# Mutating a minibinder against MsrA

The target was bacterial peptide methionine sulfoxide reductase MsrA.

Target sequence: MFNFLKRRDLPTPTEALPGRSAPIPTAERHFINGRSLQPPYPDGMERAVFGLGCFWGAERKFWQMGDGVWITAAGYTAGLTPNPTYEEVCSGMTGHNEVVLVVFDPKTITYEDLLKTFWESHDPTQGMRQGNDAGTQYRSGIYVFGEDQRHAAEASKAAYSQALADRGYGPITTEILDAGPFYFAEDYHQQYLAKNPGGYCGLGGTGVTCQIGTGIAAE

Starting binder: NEHEKKVKRVKEVFTEDFVRKKIKIYIQHQKMKGEKVDFLDFAEFLVENPPHDAGELNLSDEELYEIILEQYEDLFKEVVKEEEAQ

In silico complex, binder last:
Amino acid sequence: MFNFLKRRDLPTPTEALPGRSAPIPTAERHFINGRSLQPPYPDGMERAVFGLGCFWGAERKFWQMGDGVWITAAGYTAGLTPNPTYEEVCSGMTGHNEVVLVVFDPKTITYEDLLKTFWESHDPTQGMRQGNDAGTQYRSGIYVFGEDQRHAAEASKAAYSQALADRGYGPITTEILDAGPFYFAEDYHQQYLAKNPGGYCGLGGTGVTCQIGTGIAAE
Amino acid sequence: NEHEKKVKRVKEVFTEDFVRKKIKIYIQHQKMKGEKVDFLDFAEFLVENPPHDAGELNLSDEELYEIILEQYEDLFKEVVKEEEAQ
Repeated sequence: MFNFLKRRDLPTPTEALPGRSAPIPTAERHFINGRSLQPPYPDGMERAVFGLGCFWGAERKFWQMGDGVWITAAGYTAGLTPNPTYEEVCSGMTGHNEVVLVVFDPKTITYEDLLKTFWESHDPTQGMRQGNDAGTQYRSGIYVFGEDQRHAAEASKAAYSQALADRGYGPITTEILDAGPFYFAEDYHQQYLAKNPGGYCGLGGTGVTCQIGTGIAAE
Repeated sequence: NEHEKKVKRVKEVFTEDFVRKKIKIYIQHQKMKGEKVDFLDFAEFLVENPPHDAGELNLSDEELYEIILEQYEDLFKEVVKEEEAQ
């Protein structure tokens, strides 16, 4: 009986697919709110980038947060291959993670509110997989813009790690890296679960509350 | 029958378009490594690198592998010939 091994290692630069110089065509506008998916974004908006498994369910988690979220977009980052396709990323030969770009108004919703959603929406202890989705492209990751985001992400990881350990979970495997190039995924991936309400969503949290953010209660 | 239902479900997830693209990626990768193109090796590659919705299949890797071997050899040979002609 042979056991099929899932690819668990990121490719080296010589192993990585070459990609291409031109961006992959994607949606011009967010399917739900009609806003431009592409920059430039309105003055005062900030960006956040998260990987927490298959980006179909991940993107929905953020757009459902409400008015402080300007747009969401599915994409690829943290790998080697320029302008990758979905099929290339799914091969494990690009090094890219599936991620969500969240463009947000910090006056309305905080980065810490986004971090709370991030931690609570997936199991960040699973290494190179998320639930039934095995592969390096499903790894948990936070890709930060500047030192304020890095400090918030690291503090939140420490706090959530303690909460998970108290509940018998293993260590958090989430990478926290400076944000590199973000490559938009193909049009059909953008807002996938809004376009396909019965579509696949394999994303689920640990049930452990993350004690950060505003925790806005209805009043 | 149950097997035919499994095959139909697999083909809805591992669409011809997806599989064609993965064969081309596999061939490119093998050329980069200086390694030969082989259908059994490709079938393992495909099982290890499925699309997002493969989790819905509830098939073991071995079951999926056997269906891929049954169903995609002709497509594999077709794409290999197309890529060699280019």

All structures and binding effects here were computed rather than measured, so they may be mistaken.

## 1. E44->A and H52->S

Binder E44, in helix 3, touched target F4. The binder's loop residue H52 sat among target C54, F55, W56, Y86, E98 and Y138, hydrogen bonding to E98 and, through its own backbone, to Y86. The mutant was expected to be a weaker binder. It could not be placed reliably, probably because serine left that pocket underfilled, though neither mutation was isolated.

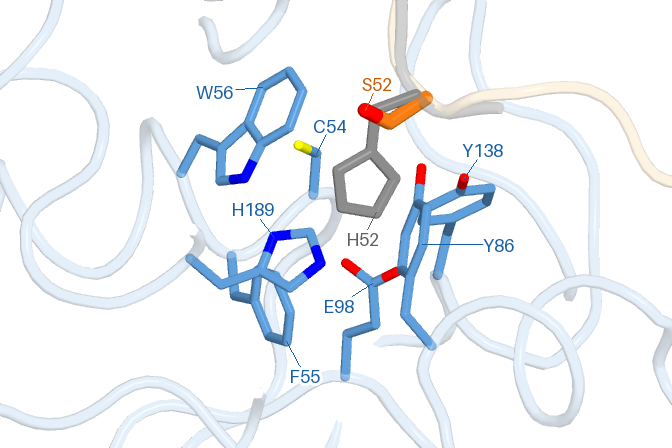
H52->S overlaid on the parent pose near target W56, Y86 and E98, with the old side chain gray, the new one orange and target residues blue. Dashes in these pictures mark polar contacts in a single prediction; the text goes by what most predictions agree on, which may be fewer bonds.

## 2. K22->M and H52->D

In binder helix 2, K22 lay against target E87 and hydrogen bonded to the target's C90 backbone, while binder H52 filled the pocket. Together, the mutations were predicted to destabilize the complex. No dependable binding mode emerged, perhaps because aspartate would face the negative charge of target E98.

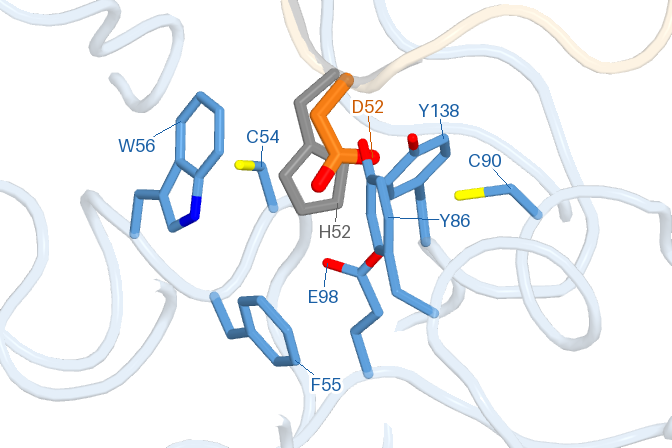
H52->D on the parent pose, with target W56, Y86 and E98.

## 3. L40->K and E44->S

On binder helix 3, L40 had no lasting target contact and E44 touched target F4. This mutant was expected to be a stronger binder and became the parent sequence. Neither new residue contacted the target consistently, so the contacts did not explain the gain.

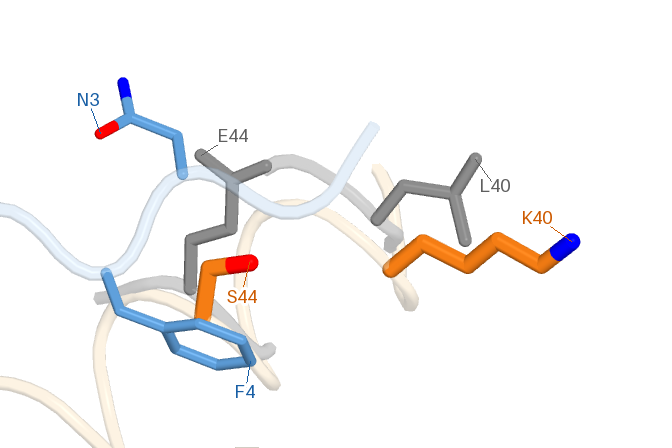
L40->K and E44->S, shown with target N3 and F4.

## 4. D53->E

The binder's loop residue D53 rested against target Y200. Lengthening it was predicted to destabilize the complex greatly. The binder's placement became uncertain, and with charge unchanged, the extra methylene was the likely problem.

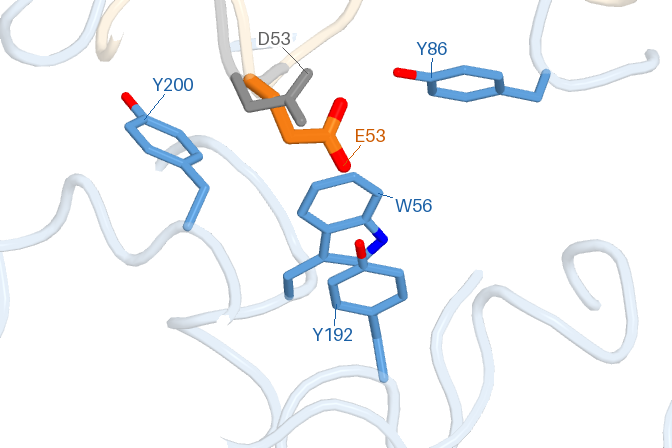
D53->E on the parent pose, near target W56 and Y200.

## 5. P50->H and H52->M

Binder P50 grazed target C90 and Y138, while binder H52 occupied its pocket and now also reached target Y200. The mutant was expected to be a much weaker binder. It had no trustworthy placement. Losing proline may have loosened the loop, and methionine could not reproduce histidine's side-chain hydrogen bond.

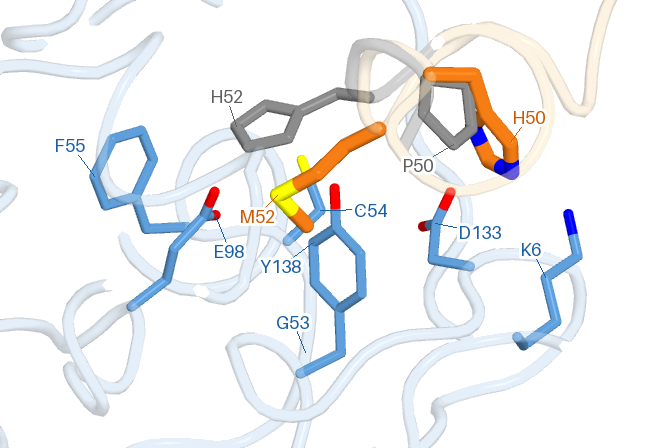
P50->H and H52->M on the parent pose, with target F55, E98 and Y138.

## 6. F45->L and E48->K

In binder helix 3, F45 contacted target S91 and M93, and E48 brushed target N3 through K6. The pair was predicted to destabilize the complex severely. The new contacts were unresolved, and either the lost ring or the charge reversal near target K6 could have been responsible.

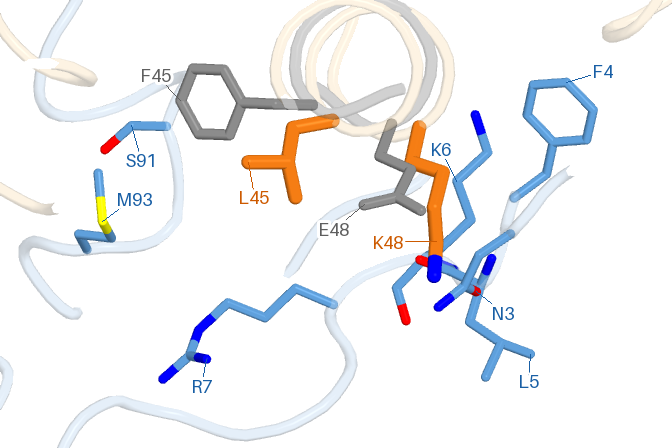
F45->L and E48->K on the parent pose, with target K6, S91 and M93.

## 7. F45->I

Binder F45, which lay against target S91 and M93, was next mutated alone. The result was expected to be a far weaker binder. No convincing arrangement was found, suggesting that a branched aliphatic side chain could not replace the flat ring.

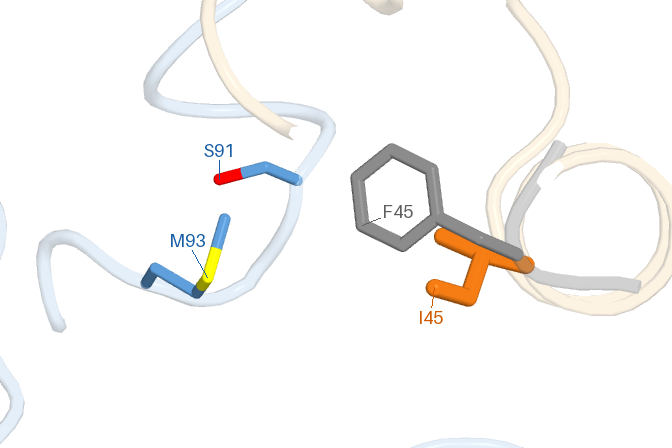
F45->I on the parent pose, beside target S91 and M93.

## 8. E62->R and E66->D

On binder helix 4, E62 touched target F2, whereas E66 had no persistent target partner. These mutations were predicted to destabilize the complex substantially. The docking was unreliable and the cause unclear, though aspartate generally suits helices less than glutamate does.

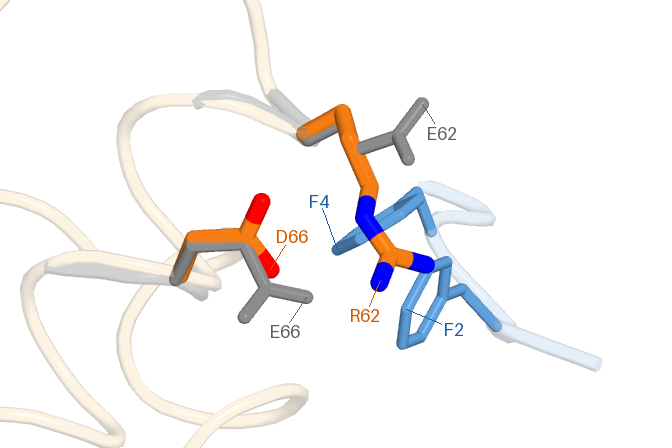
E62->R and E66->D on the parent pose, with target F2 and F4.

## 9. H29->L

Binder H29, in helix 2, leaned on target M93. Leucine was predicted to stabilize the complex greatly, and this mutant became the parent sequence.

Binder L29 contacted both L17 and M93 of the target, nonpolar side chains that probably suited leucine better than polar histidine. Elsewhere on the binder, M32 regained contact with target L17, K22 added a hydrogen bond to the target's E87 backbone, and F45 lost touch with target M93.

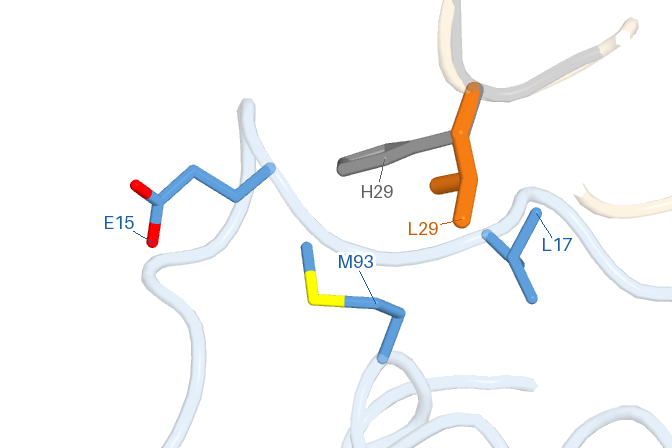
H29->L with target E15, L17 and M93.

## 10. H52->D

Binder H52 still occupied the aromatic pocket, hydrogen bonded to target Y86 and E98. With aspartate as its only change, the mutant was expected to be a much weaker binder. Its position was uncertain, plausibly reflecting lost ring packing and repulsion from target E98.

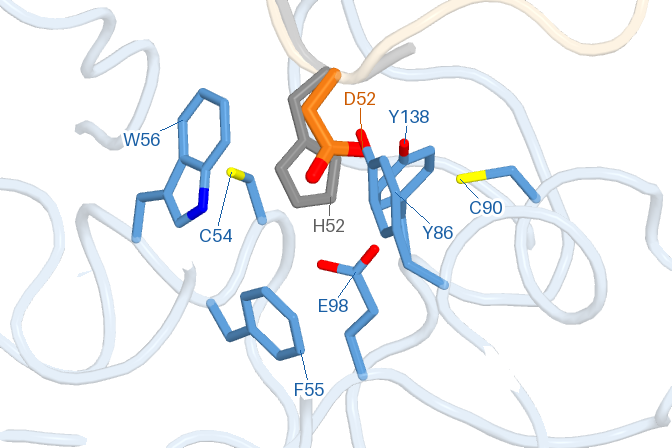
H52->D on the parent pose, among target F55, W56 and E98.

## 11. F45->Y

Binder F45 now rested against target S91. Adding a hydroxyl was predicted to destabilize the complex sharply. No reliable contacts could be assigned. Together with the isoleucine result, this suggested a need for phenylalanine's particular shape and nonpolar tip.

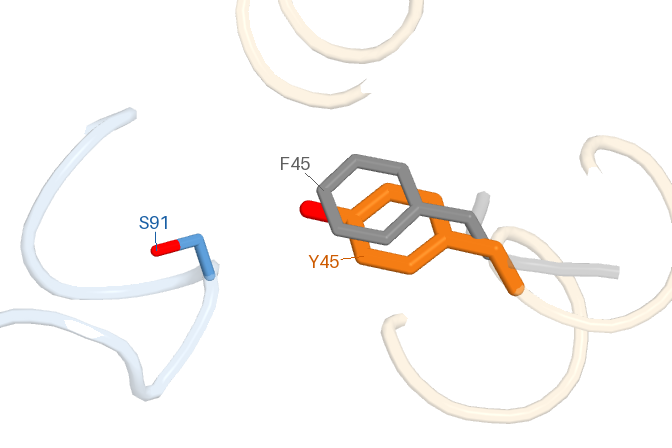
F45->Y beside target S91.

## 12. F18->G

From binder helix 2, F18 pressed against target Y86 and E87. The glycine mutant was expected to be a far weaker binder. G18 only skimmed target E87, binder K22 lost its hydrogen bond to that residue's backbone, and binder D17 no longer sat near its like charge. Lost packing and a floppier helix probably outweighed any relief from repulsion.

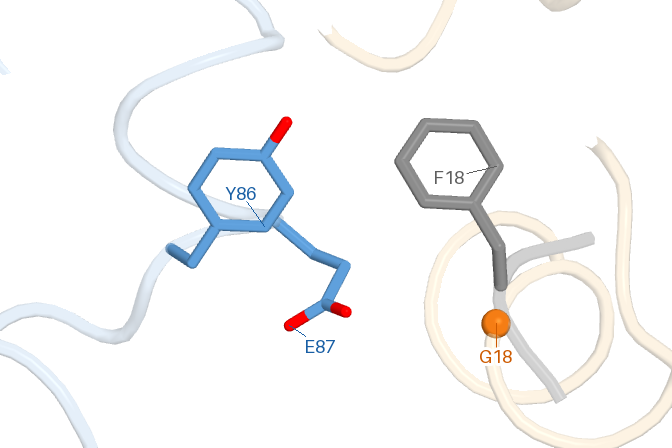
F18->G with target Y86 and E87.

## 13. N49->L and Y65->T

In the binder's loop, N49 touched target S91, and in its helix 4, Y65 met target F4. Mutating both was predicted to destabilize the complex heavily. The binding geometry was left undefined. Losing either a polar loop residue or an aromatic pairing might have been the cause.

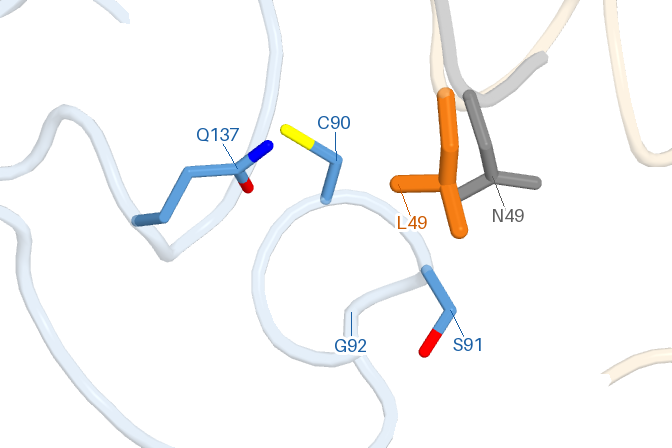
N49->L on the parent pose, near target C90, S91 and G92.

## 14. K22->M and D53->N

Binder K22 lay against target E87 and hydrogen bonded to the backbones of target E87 and C90, while binder D53 touched target Y200. The mutant was expected to be a much stronger binder and became the parent sequence.

M22 kept the contact with target E87 without the hydrogen bonds, and N53 stayed against target Y200. Neutral side chains may have been cheaper to bury than charged ones, but the gain could not be assigned to either mutation.

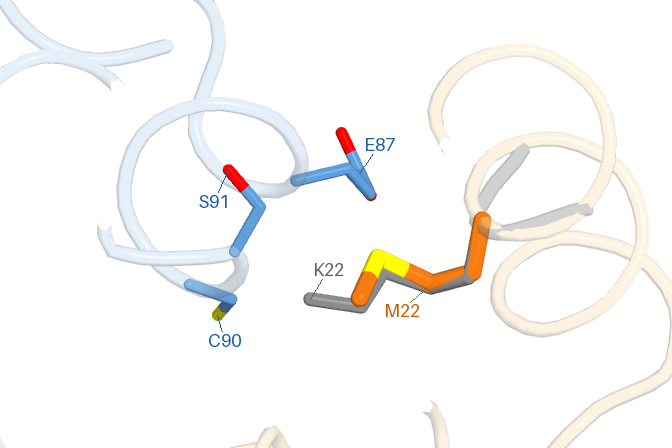
K22->M with target E87, C90 and S91.

## 15. E48->R and E56->F

Binder E48 contacted target F4 and L5, and the binder's loop residue E56 touched target Y200. The mutations were predicted to leave the complex about as stable as before, so the parent sequence stayed.

Both new residues kept those contacts. R48 also hydrogen bonded to the target's N3 backbone and, through its own backbone, to target K6. Binder S44 traded target F4 for a hydrogen bond to the N3 backbone. Binder N49 and N53 picked up target C90 and W56, respectively, while binder H52 lost target Y200. The gains and losses may simply have cancelled.

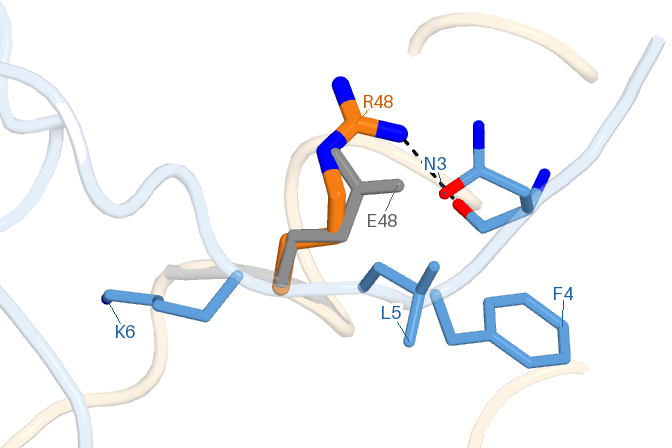
E48->R alongside target N3, F4, L5 and K6.

## 16. M32->R and H52->D

Binder M32, in helix 2, touched target L17, and binder H52 held its pocket beside target E98. This combination was predicted to destabilize the complex greatly. No credible binding mode remained. Aspartate alone could have accounted for that, leaving arginine's effect unknown.

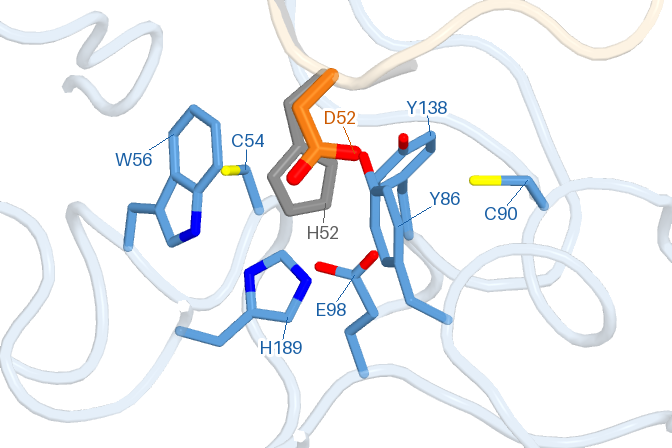
H52->D on the parent pose, with target W56, E98 and H189.

## 17. H52->D

Binder H52, surrounded by the target's aromatic rings and bonded to target Y86 and E98, was mutated alone in the updated parent sequence. Again the mutant was expected to be a far weaker binder. It could not be positioned with certainty, suggesting that improvements elsewhere had not made the histidine dispensable.

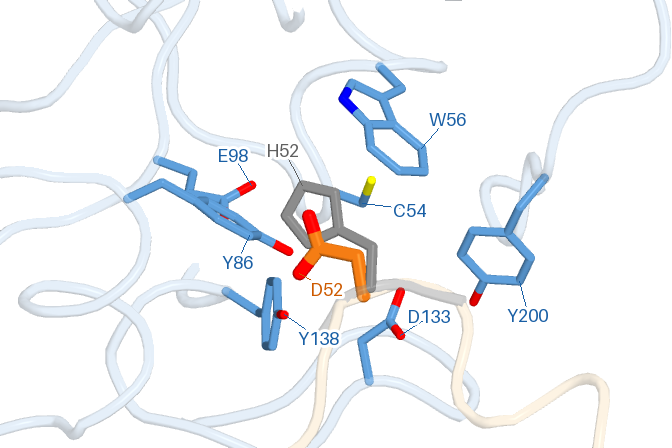
H52->D on the parent pose, among target Y86, E98, D133 and Y200.

## What the predictions favored

The best design was mutant 14, carrying K22->M, H29->L, L40->K, E44->S and D53->N. It had a confidently modelled interface and was expected to be a much stronger binder than the start.

Final binder: NEHEKKVKRVKEVFTEDFVRKMIKIYIQLQKMKGEKVDFKDFASFLVENPPHNAGELNLSDEELYEIILEQYEDLFKEVVKEEEAQ

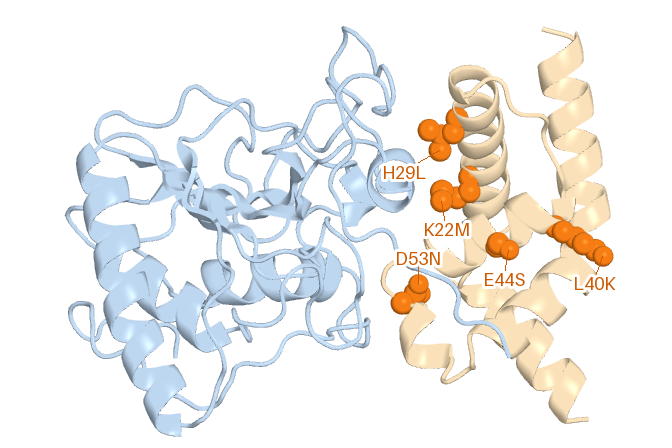
The final complex, with the target pale blue, the binder pale orange and side chains changed from the start as orange spheres.

The predictions favored histidine at binder position 52, where it could both sit among the target's aromatic rings and hydrogen bond to target E98. They also favored phenylalanine at 18, against target Y86 and E87, phenylalanine at 45, against target S91, and nonpolar leucine at 29, against target L17 and M93. Neutral binder M22 and N53 were favored as a pair, as were K40 and S44, for less evident reasons.

The binder changes to avoid were an acid at 52, the longer glutamate at 53, glycine at 18, and isoleucine or tyrosine at 45. Extra hydrogen bonds alone were a poor guide to predicted binding, and side-chain shape and polarity appeared to matter more.